# Reshaping an antibody interface against an Erwiniaceae prophage protein

The target is a prophage protein from Erwiniaceae, possibly just one domain of it, and the binder is an antibody Fv.

Target sequence: MSKPIYDITVQQAAERAHQAEIICRMMEDHPHHFEDCDVSVMATLLKRLTGDVAAFLIAKSTEEESRNA

Starting design: VH: QVQLVQSGAEVRKPGASVKVSCKASGDYFRYYIYSWVRQAPGQGLEWMGSIILHHDTIAYAQKFQGRVTITADESTSTAYMELSSLRSEDTAIYYCARAPYSNLYFFSWGKGTLVTVSS VL: DIQMTQSPSTLSASIGDRVTITCRASEGSDIDVAWYQQKPGKAPKLLIYKTDTLASGAPSRFSGSGSGTDFTLTISSLQPDDFATYYCQQSYDYTVTFGGGTKLEIK

Folding the sequences together gives this model.
């Protein structure tokens, strides 16, 4: 049975990390080519992508503590 | 080990509101799911709602939709639950509980806050 | 919403007994459940999650099983510390439902 919609796989977490890194490379390579609204939208997307990865890793750490304790 | 420290017991009259707090110790407050579960005297557990901070999502049990408000303050690592239009049947212990993002299995619980609604 | 029907509501048993508590979901063919133990005056404590995974700090005499809509919690050899109330719980699409509880009493 499928899990709640906020449960992502390792592959999905890897995809999100990769997407965040691509956005960061774009910003690093073109530091003066973005309008304020572009920066805001990119920051919002980075927040979501990195947040999903962080939450996934924290959940896995919690599960490992439960098993190893 | 994470501790969820809840605010103290409350007494209210019917029709009033009550706001209960739940302060989480430890790091990564926004990456957990915070839920409120109540238990009336001699009764079972009843889920009221959950806040998922990094998705900007709040889910409420249908029974409490319109009367319960769940919020959080990241700067103080504190979740809140406010229940309005109180009735005597709202007398219960209100627990906060915490789950990792990937599921709603409550690994950590507060000690509970007794809310008494009486005339 | 998915309803969780837990049975029995009260169970009397002796130390050393094998005890089985059941939960049935009103719908859904492939959900997972958690099981909690609660003693008077205390918050619930997670025993089993993802149907059959033992939580940290839970004694190995507790086990969970089930699939589809039918789920069980088993205590292989009842100990004095196990007299408590037990709740099953499911979550689906951000919502949570608890069973009505099973009070496990000494016979």
């Amino acid at each position: 049975m499928s899990k709640p919609i906020y449960d992502i796989t390792v592959q999905q977490a890897a995809e999100r990390a990769h997407q965040a890194e691509i956005i960061c490379r774009m910003m690093e390579d073109h530091p003066h080519h973005f309008e304020d609204c572009d920066v805001s939208v990119m920051a919002t997307l980075l927040k979501r992508l990195t947040g999903d990865v962080a939450a996934f890793l924290i959940a896995k750490s919690t599960e490992e503590e439960s098993r190893n304790a | 080990q994470v501790q969820l420290v809840q605010s103290g017991a409350e007494v209210r009259k019917p029709g009033a509101s009550v706001k209960v707090s739940c302060k989480a110790s430890g790091d990564y407050f926004r990456y957990y799911i915070y839920s409120w579960v109540r238990q009336a005297p001699g009764q079972g557990l009843e889920w009221m709602g959950s806040i998922i901070l990094h998705h900007d999502t709040i889910a409420y049990a249908q029974k409490f939709q319109g009367r319960v408000t769940i919020t959080a303050d990241e700067s103080t690592s504190t979740a809140y639950m406010e229940l309005s239009s109180l009735r005597s049947e709202d007398t219960a212990i209100y627990y906060c509980a915490r789950a990792p993002y990937s599921n709603l299995y409550f690994f950590s619980w507060g000690k509970g806050t007794l809310v008494t609604v009486s005339s | 919403d998915i309803q969780m029907t837990q049975s029995p509501s009260t169970l009397s048993a002796s130390i050393g007994d094998r005890v089985t508590i059941t939960c049935r979901a009103s719908e859904g063919s492939d959900i997972d459940v958690a099981w909690y133990q609660q003693k008077p005056g205390k918050a619930p404590k997670l025993l089993i999650y993802k149907t059959d995974t033992l939580a940290s700090g839970a004694p190995s005499r507790f086990s969970g099983s089930g699939s589809g809509t039918d789920f069980t919690l088993t205590i292989s050899s009842l100990q004095p510390d196990d007299f408590a109330t037990y709740y099953c719980q499911q979550s689906y699409d951000y919502t949570v439902t608890f069973g009505g509880g099973t009070k496990l009493e000494i016979k």

The site combines the target's N-terminal loop, M1 to I8, with a helical stretch from K47 to S66 and the short tail beyond. Numbering is sequential along each chain; binder residues are marked VH or VL, and unmarked residues are the target's. Every structure and outcome here is computed, and no affinity has been measured. Each candidate is made from, and compared with, the best so far, the working design.

## Candidate 1

VH S102Y/L104W leaves predicted affinity about the same. VH Y102 keeps the serine's contact with D7 and reaches A55, F56 and A59, but VH W104 gives up the leucine's packing on Y6 and only grazes I5. Gain and loss may cancel, and the starting design stays.

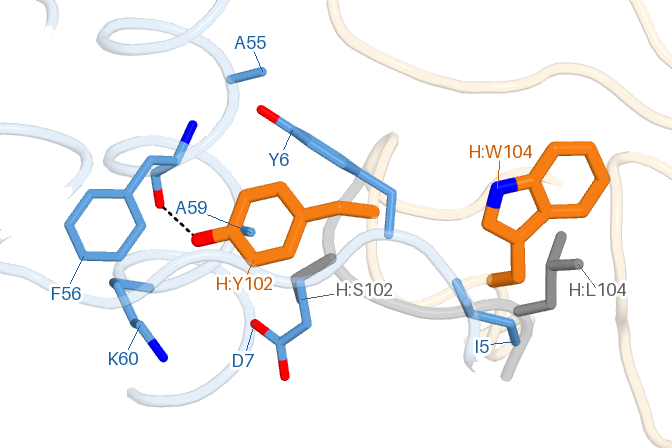
VH S102Y/L104W near target I5, Y6, D7 and F56, with old side chains gray, new ones orange and target residues blue. Throughout, dashed lines are the polar contacts of just the one model drawn; a bond that most other predictions lack is treated as absent in the text.

## Candidate 2

With VH H55D/D56G, predicted binding is essentially unchanged. In CDR-H2, VH H55 only brushes Y6 and D52, and VH D56 brushes K47, so there is little to lose. Neither replacement makes a steady contact, and VL Y94 leaves Y6. The pair is not kept.

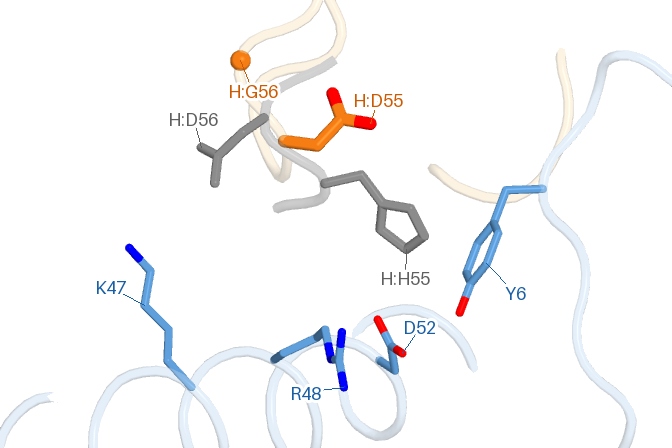
VH H55D/D56G with target Y6, K47, R48 and D52.

## Candidate 3

VL S56K/Y92F makes no appreciable difference to predicted affinity. VL K56 lies against S66 and A69 but loses the serine's main-chain hydrogen bond to S66. VL F92 rests on M1 as the tyrosine does, suggesting that this contact needs no hydroxyl. The starting design remains.

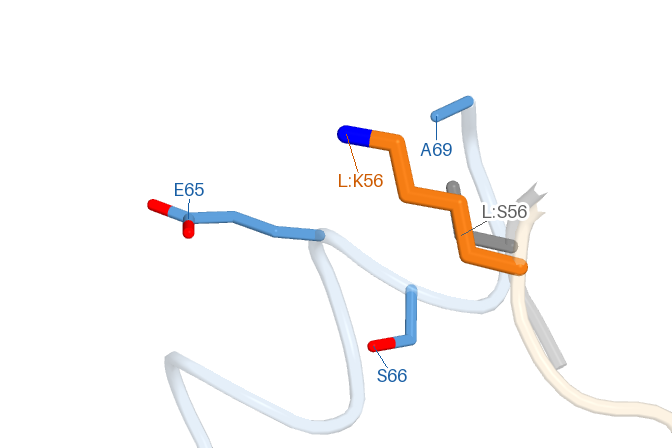
VL S56K with target E65, S66 and A69.

## Candidate 4

VH F107I/VL Y49F is predicted to strengthen binding. VH I107 withdraws from the phenylalanine's packing on S66, while VL F49 settles against E63 and S66, which the tyrosine only skims. VL T53 also gains R67, and VH H54 gains D52. The smaller side chains may let the helix end sit closer to VL, though neither is tested alone. This becomes the working design.

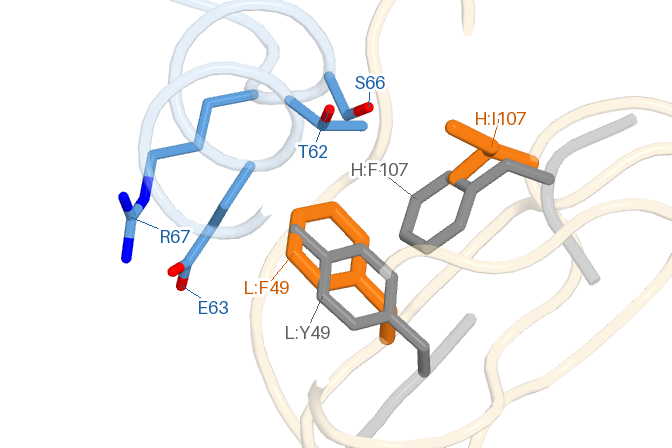
VL Y49F and VH F107I with target T62, E63, S66 and R67.

## Candidate 5

Predicted affinity decreases with VH D56G/VL F49Y. The complex cannot be modelled confidently, so the new contacts are unknown. VH D56 has no steady partner, and glycine was tolerated there in candidate 2. Suspicion therefore falls on the restored hydroxyl, where VL F49 meets E63 and S66. Both mutations are dropped.

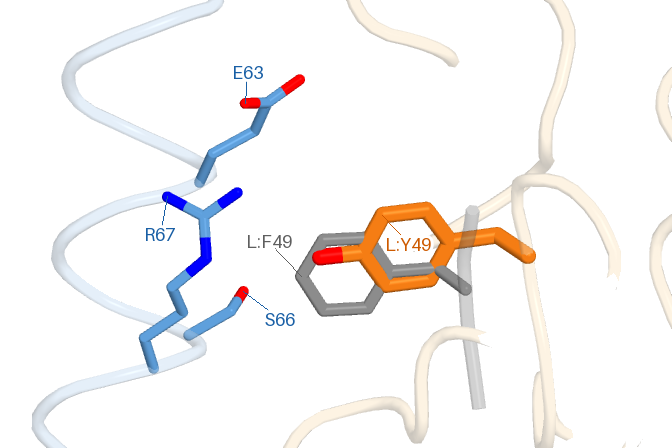
VL F49Y with target E63, S66 and R67.

## Candidate 6

VH I107T/VL T53N is predicted to weaken binding. VH T107 loses a faint contact with S66, and VL N53 trades packing on R67 for a hydrogen bond to it. Even with an added salt bridge from VH D56 to K47, the candidate is discarded. Exposed polar contacts compete with water and may not repay lost nonpolar contact.

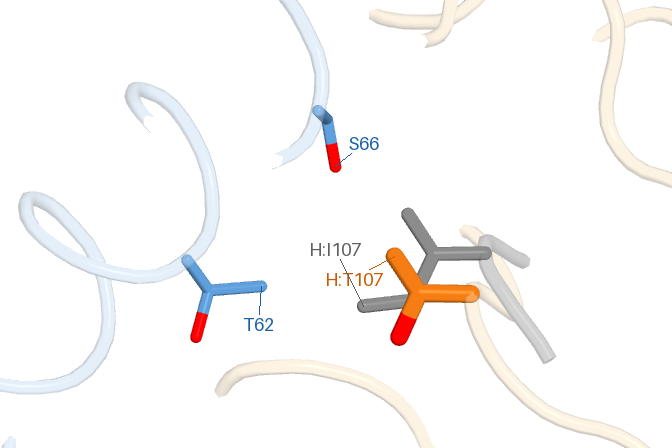
VH I107T with target T62 and S66.

## Candidate 7

For VH Y31Q/H55N/VL T53L, predicted affinity falls. No reliable placement emerges, and the working design stands. VH Y31 covers G51, A54, A55 and I58, a patch of mostly small residues well suited to a flat ring. Glutamine probably covers it poorly, but the residues packing on Y6 (VH H55) and R67 (VL T53) change too.

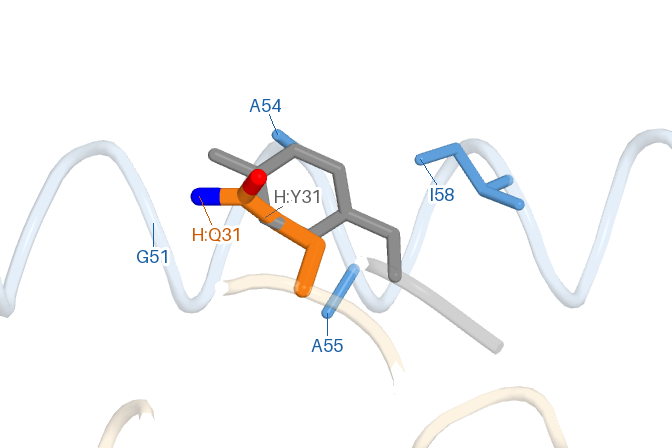
VH Y31Q with target G51, A54, A55 and I58.

## Candidate 8

VH S102I/VL S56I lowers predicted affinity. VH I102 presses on D7 with no way to hydrogen-bond to its carboxylate, and VL I56 keeps S66 but loses the main-chain bond. The binder shifts, gaining contacts with K47 and R48 while VH P100 leaves A59 and T62 and VH Y32 loses its bond to T62. The branched side chains may fit poorly, and neither is retained.

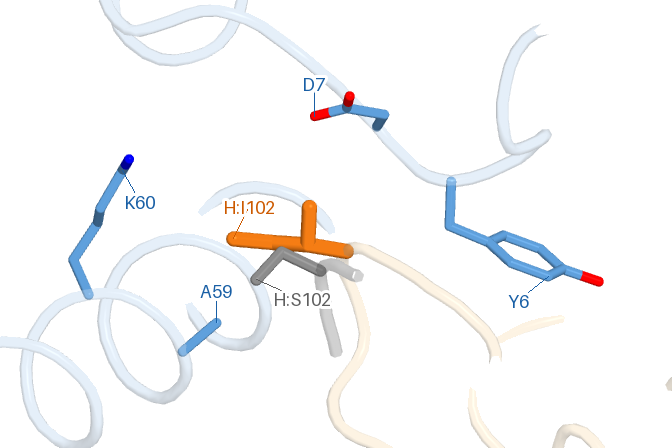
VH S102I with target Y6, D7, A59 and K60.

## Candidate 9

Binding is predicted to weaken with VH P100N/VL G28F/Y92N. VH N100 loses the proline's seat on A59 and T62, and VL F28 finds no steady partner. VL N92 only grazes S2, where the tyrosine packs on M1 and S2 and hydrogen-bonds to the latter. Losses on both parts of the site seem to outweigh new packing by VH Y101, and the set is dropped.

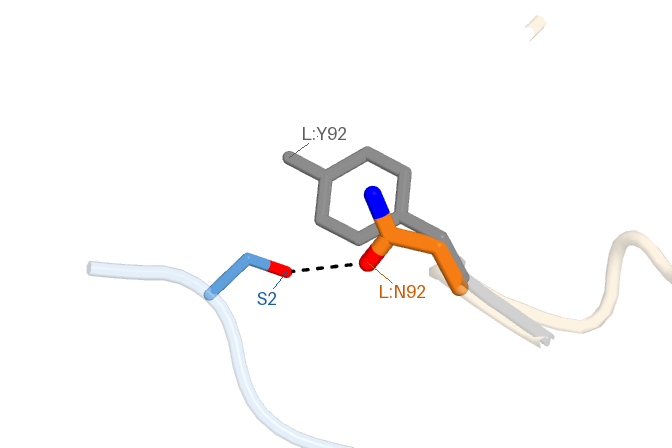
VL Y92N near target S2, with the old binder laid onto the new pose.

## Candidate 10

VH I33R/Y101F is predicted to weaken binding. The resulting model is too uncertain to read. In the working design, which stays, both residues pack on Y6, and VH Y101 also meets A55. A long, charged arginine seems the more disruptive change here, although the lost hydroxyl cannot be excluded.

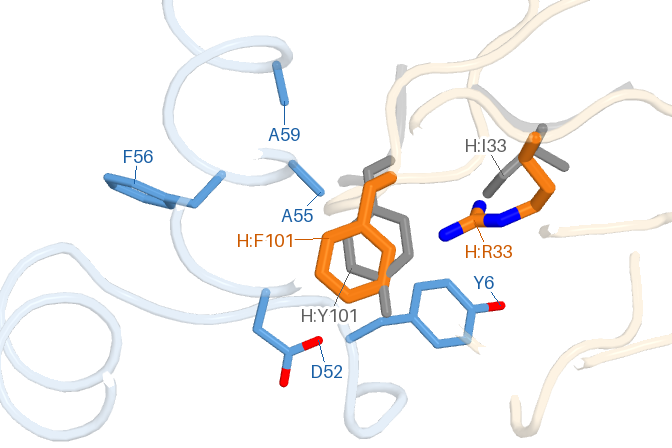
VH I33R/Y101F with target Y6, D52, A55, F56 and A59.

## Candidate 11

Predicted affinity decreases for VH P100G/VL S56N. Without a dependable structure, only the old contacts offer clues: VH P100 on A59 and T62, and VL S56 on S66. Glycine removes the ring and may loosen CDR-H3, which would fit candidate 9, but the asparagine could share responsibility. Neither is carried forward.

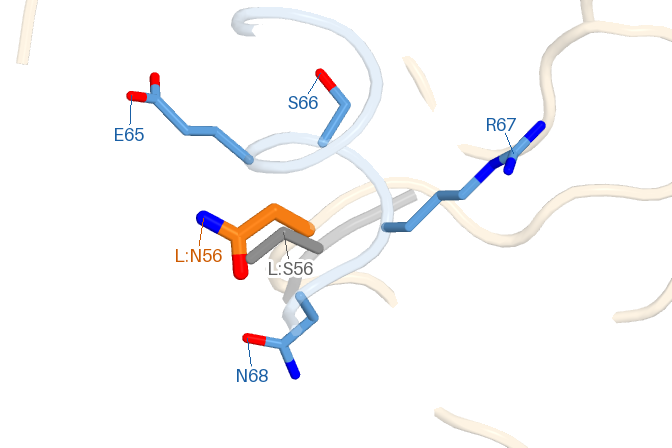
VL S56N with target E65, S66, R67 and N68.

## Candidate 12

VH Y31F/Y101D/VL E27L leaves predicted affinity roughly level. VH F31 covers the same patch as the tyrosine, suggesting that the ring is what matters. VH D101 exchanges Y6 and A55 for A59 and brings a like charge near D7. Firmer packing of VL L27 on M1 and a new bond from VH S102 to D7 may compensate. The working design is unchanged.

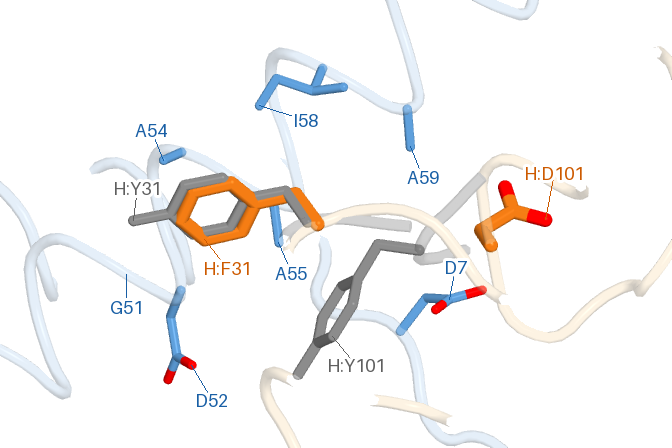
VH Y31F/Y101D with target D7, G51, A54, A55, I58 and A59.

## Candidate 13

With VH H55F/S102N, predicted affinity increases. VH F55 keeps the packing on Y6 with a more hydrophobic ring. VH N102 packs on D7 and hydrogen-bonds to it, where serine only brushes it; an amide is a natural partner for a carboxylate. VH Y101 spreads onto F56 and A59, although VH I33 leaves Y6 and VH H54 loses bonds to the helix backbone. Both mutations enter the working design, their shares unresolved.

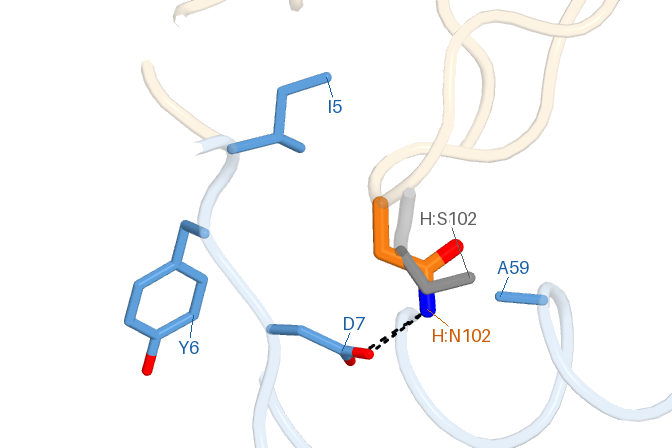
VH S102N with target I5, Y6, D7 and A59.

## Candidate 14

VH Y32F/VL D93S is predicted to strengthen binding. VH F32 still packs on I58 and T62 but gives up the hydrogen bond to T62, and VL S93 loses the aspartate's packing and main-chain bond with K3. Those losses do not explain the result. The benefit may come from rearrangement, as VL Y92 gains a main-chain bond with I5, VL I2 meets S2 and VL K50 packs on E63. The pair is kept.

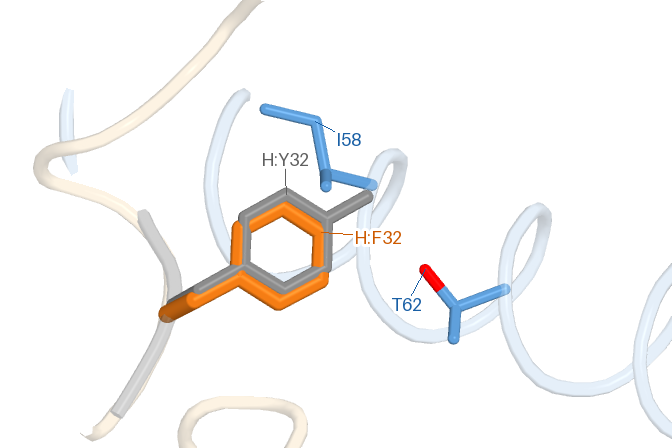
VH Y32F with target I58 and T62.

## Candidate 15

Predicted affinity drops sharply with VH Y28I/F32L/F55R. No trustworthy complex is obtained, and the working design stands. Three rings disappear together: VH Y28 and VH F32 from I58, and VH F55 from Y6. Losing that much aromatic surface is a plausible cause, and the new arginine might also be repelled by R48.

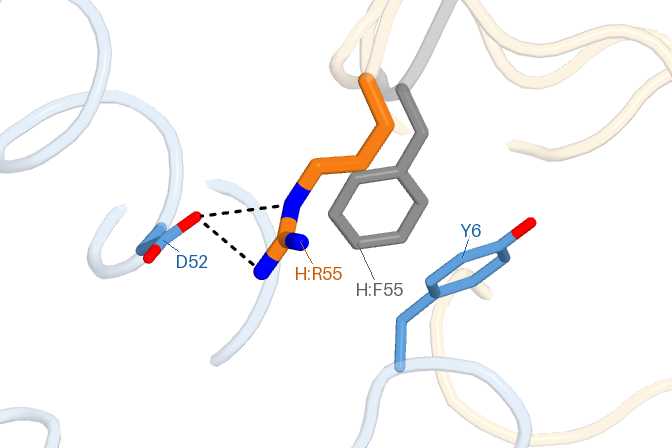
VH F55R with target Y6 and D52.

## Candidate 16

VH L104N/VL T53I/T95P raises predicted affinity. VH N104 loosens the leucine's contact with I5, while VL I53 keeps R67, probably offering its aliphatic stem a better surface. VL P95 only skims M1 and S2 but may stiffen CDR-L3. Backbone bonds appear from VL Y94 to K3 and from VL A55 to N68, although VL Y94 loses one to Y6. All three join the working design, with no single one credited.

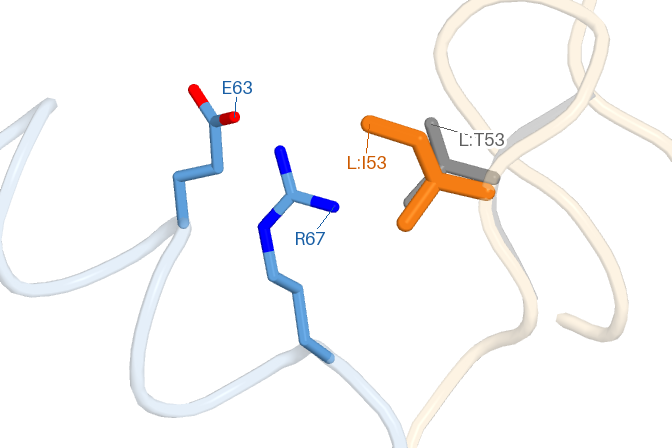
VL T53I with target E63 and R67.

## Candidate 17

VH N104R/VL Y92R is predicted to weaken binding greatly. VH R104 reaches P4, but VL R92 only grazes S2, abandoning the tyrosine's packing and hydrogen bonds with I5 and D7. VL Y94 also loses K3 and I5, and VH Y101 loses its bond to D7. The hold on the N-terminal loop appears to unravel, and neither arginine is kept.

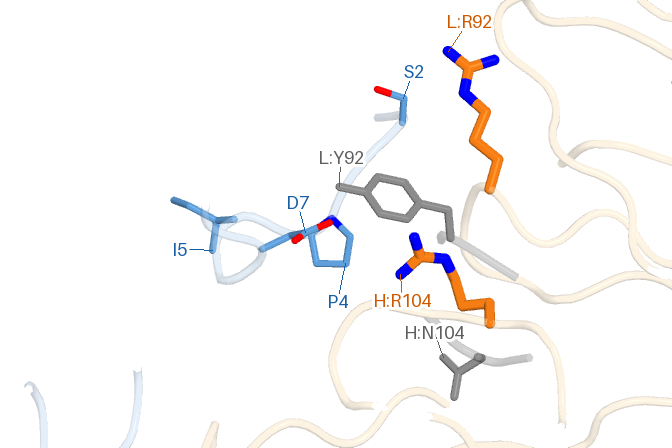
VL Y92R and VH N104R with target S2, P4, I5 and D7.

## The resulting design

Candidate 16 is the best overall, with a confidently modelled interface and much higher predicted affinity than the start. It carries VH Y32F/H55F/S102N/L104N/F107I and VL Y49F/T53I/D93S/T95P.

Final design: VH: QVQLVQSGAEVRKPGASVKVSCKASGDYFRYFIYSWVRQAPGQGLEWMGSIILHFDTIAYAQKFQGRVTITADESTSTAYMELSSLRSEDTAIYYCARAPYNNNYFISWGKGTLVTVSS VL: DIQMTQSPSTLSASIGDRVTITCRASEGSDIDVAWYQQKPGKAPKLLIFKTDILASGAPSRFSGSGSGTDFTLTISSLQPDDFATYYCQQSYSYPVTFGGGTKLEIK

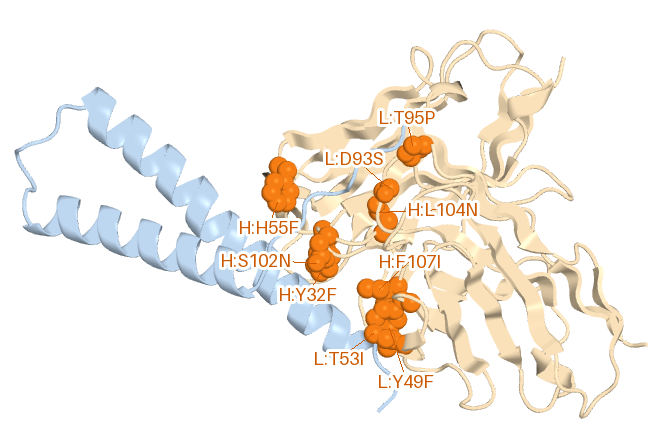
The whole final complex, with the target pale blue, the binder pale orange and side chains that differ from the start as orange spheres.

## What this target wants

On the helix, the predictions favor aromatic cover: tyrosine or phenylalanine at VH 31 over G51, A54, A55 and I58, with VH Y28 and VH F32 on I58. VH P100 rests on A59, and VH H54 hydrogen-bonds to D52.

At the N-terminal loop, they favor rings combined with neutral hydrogen-bond donors. VH F55 and VH Y101 pack on Y6, while VH Y101, VH N102 and VL Y92 bond to D7. VL Y92 and VL Y94 also pair with the loop's backbone.

Toward the C-terminus, they favor nonpolar packing by VL F49 and VL I53, with isoleucine at VH 107. VL K50 forms a salt bridge with E63, and the CDR-L2 backbone, including VL S56, bonds to S66 and N68.

The predictions argue against replacing VH P100, stripping the CDR-H1 rings or putting arginine against the N-terminal loop, and a salt bridge to K47 brings no evident gain. Because the mutations always come in groups, these preferences remain inferences about any one position.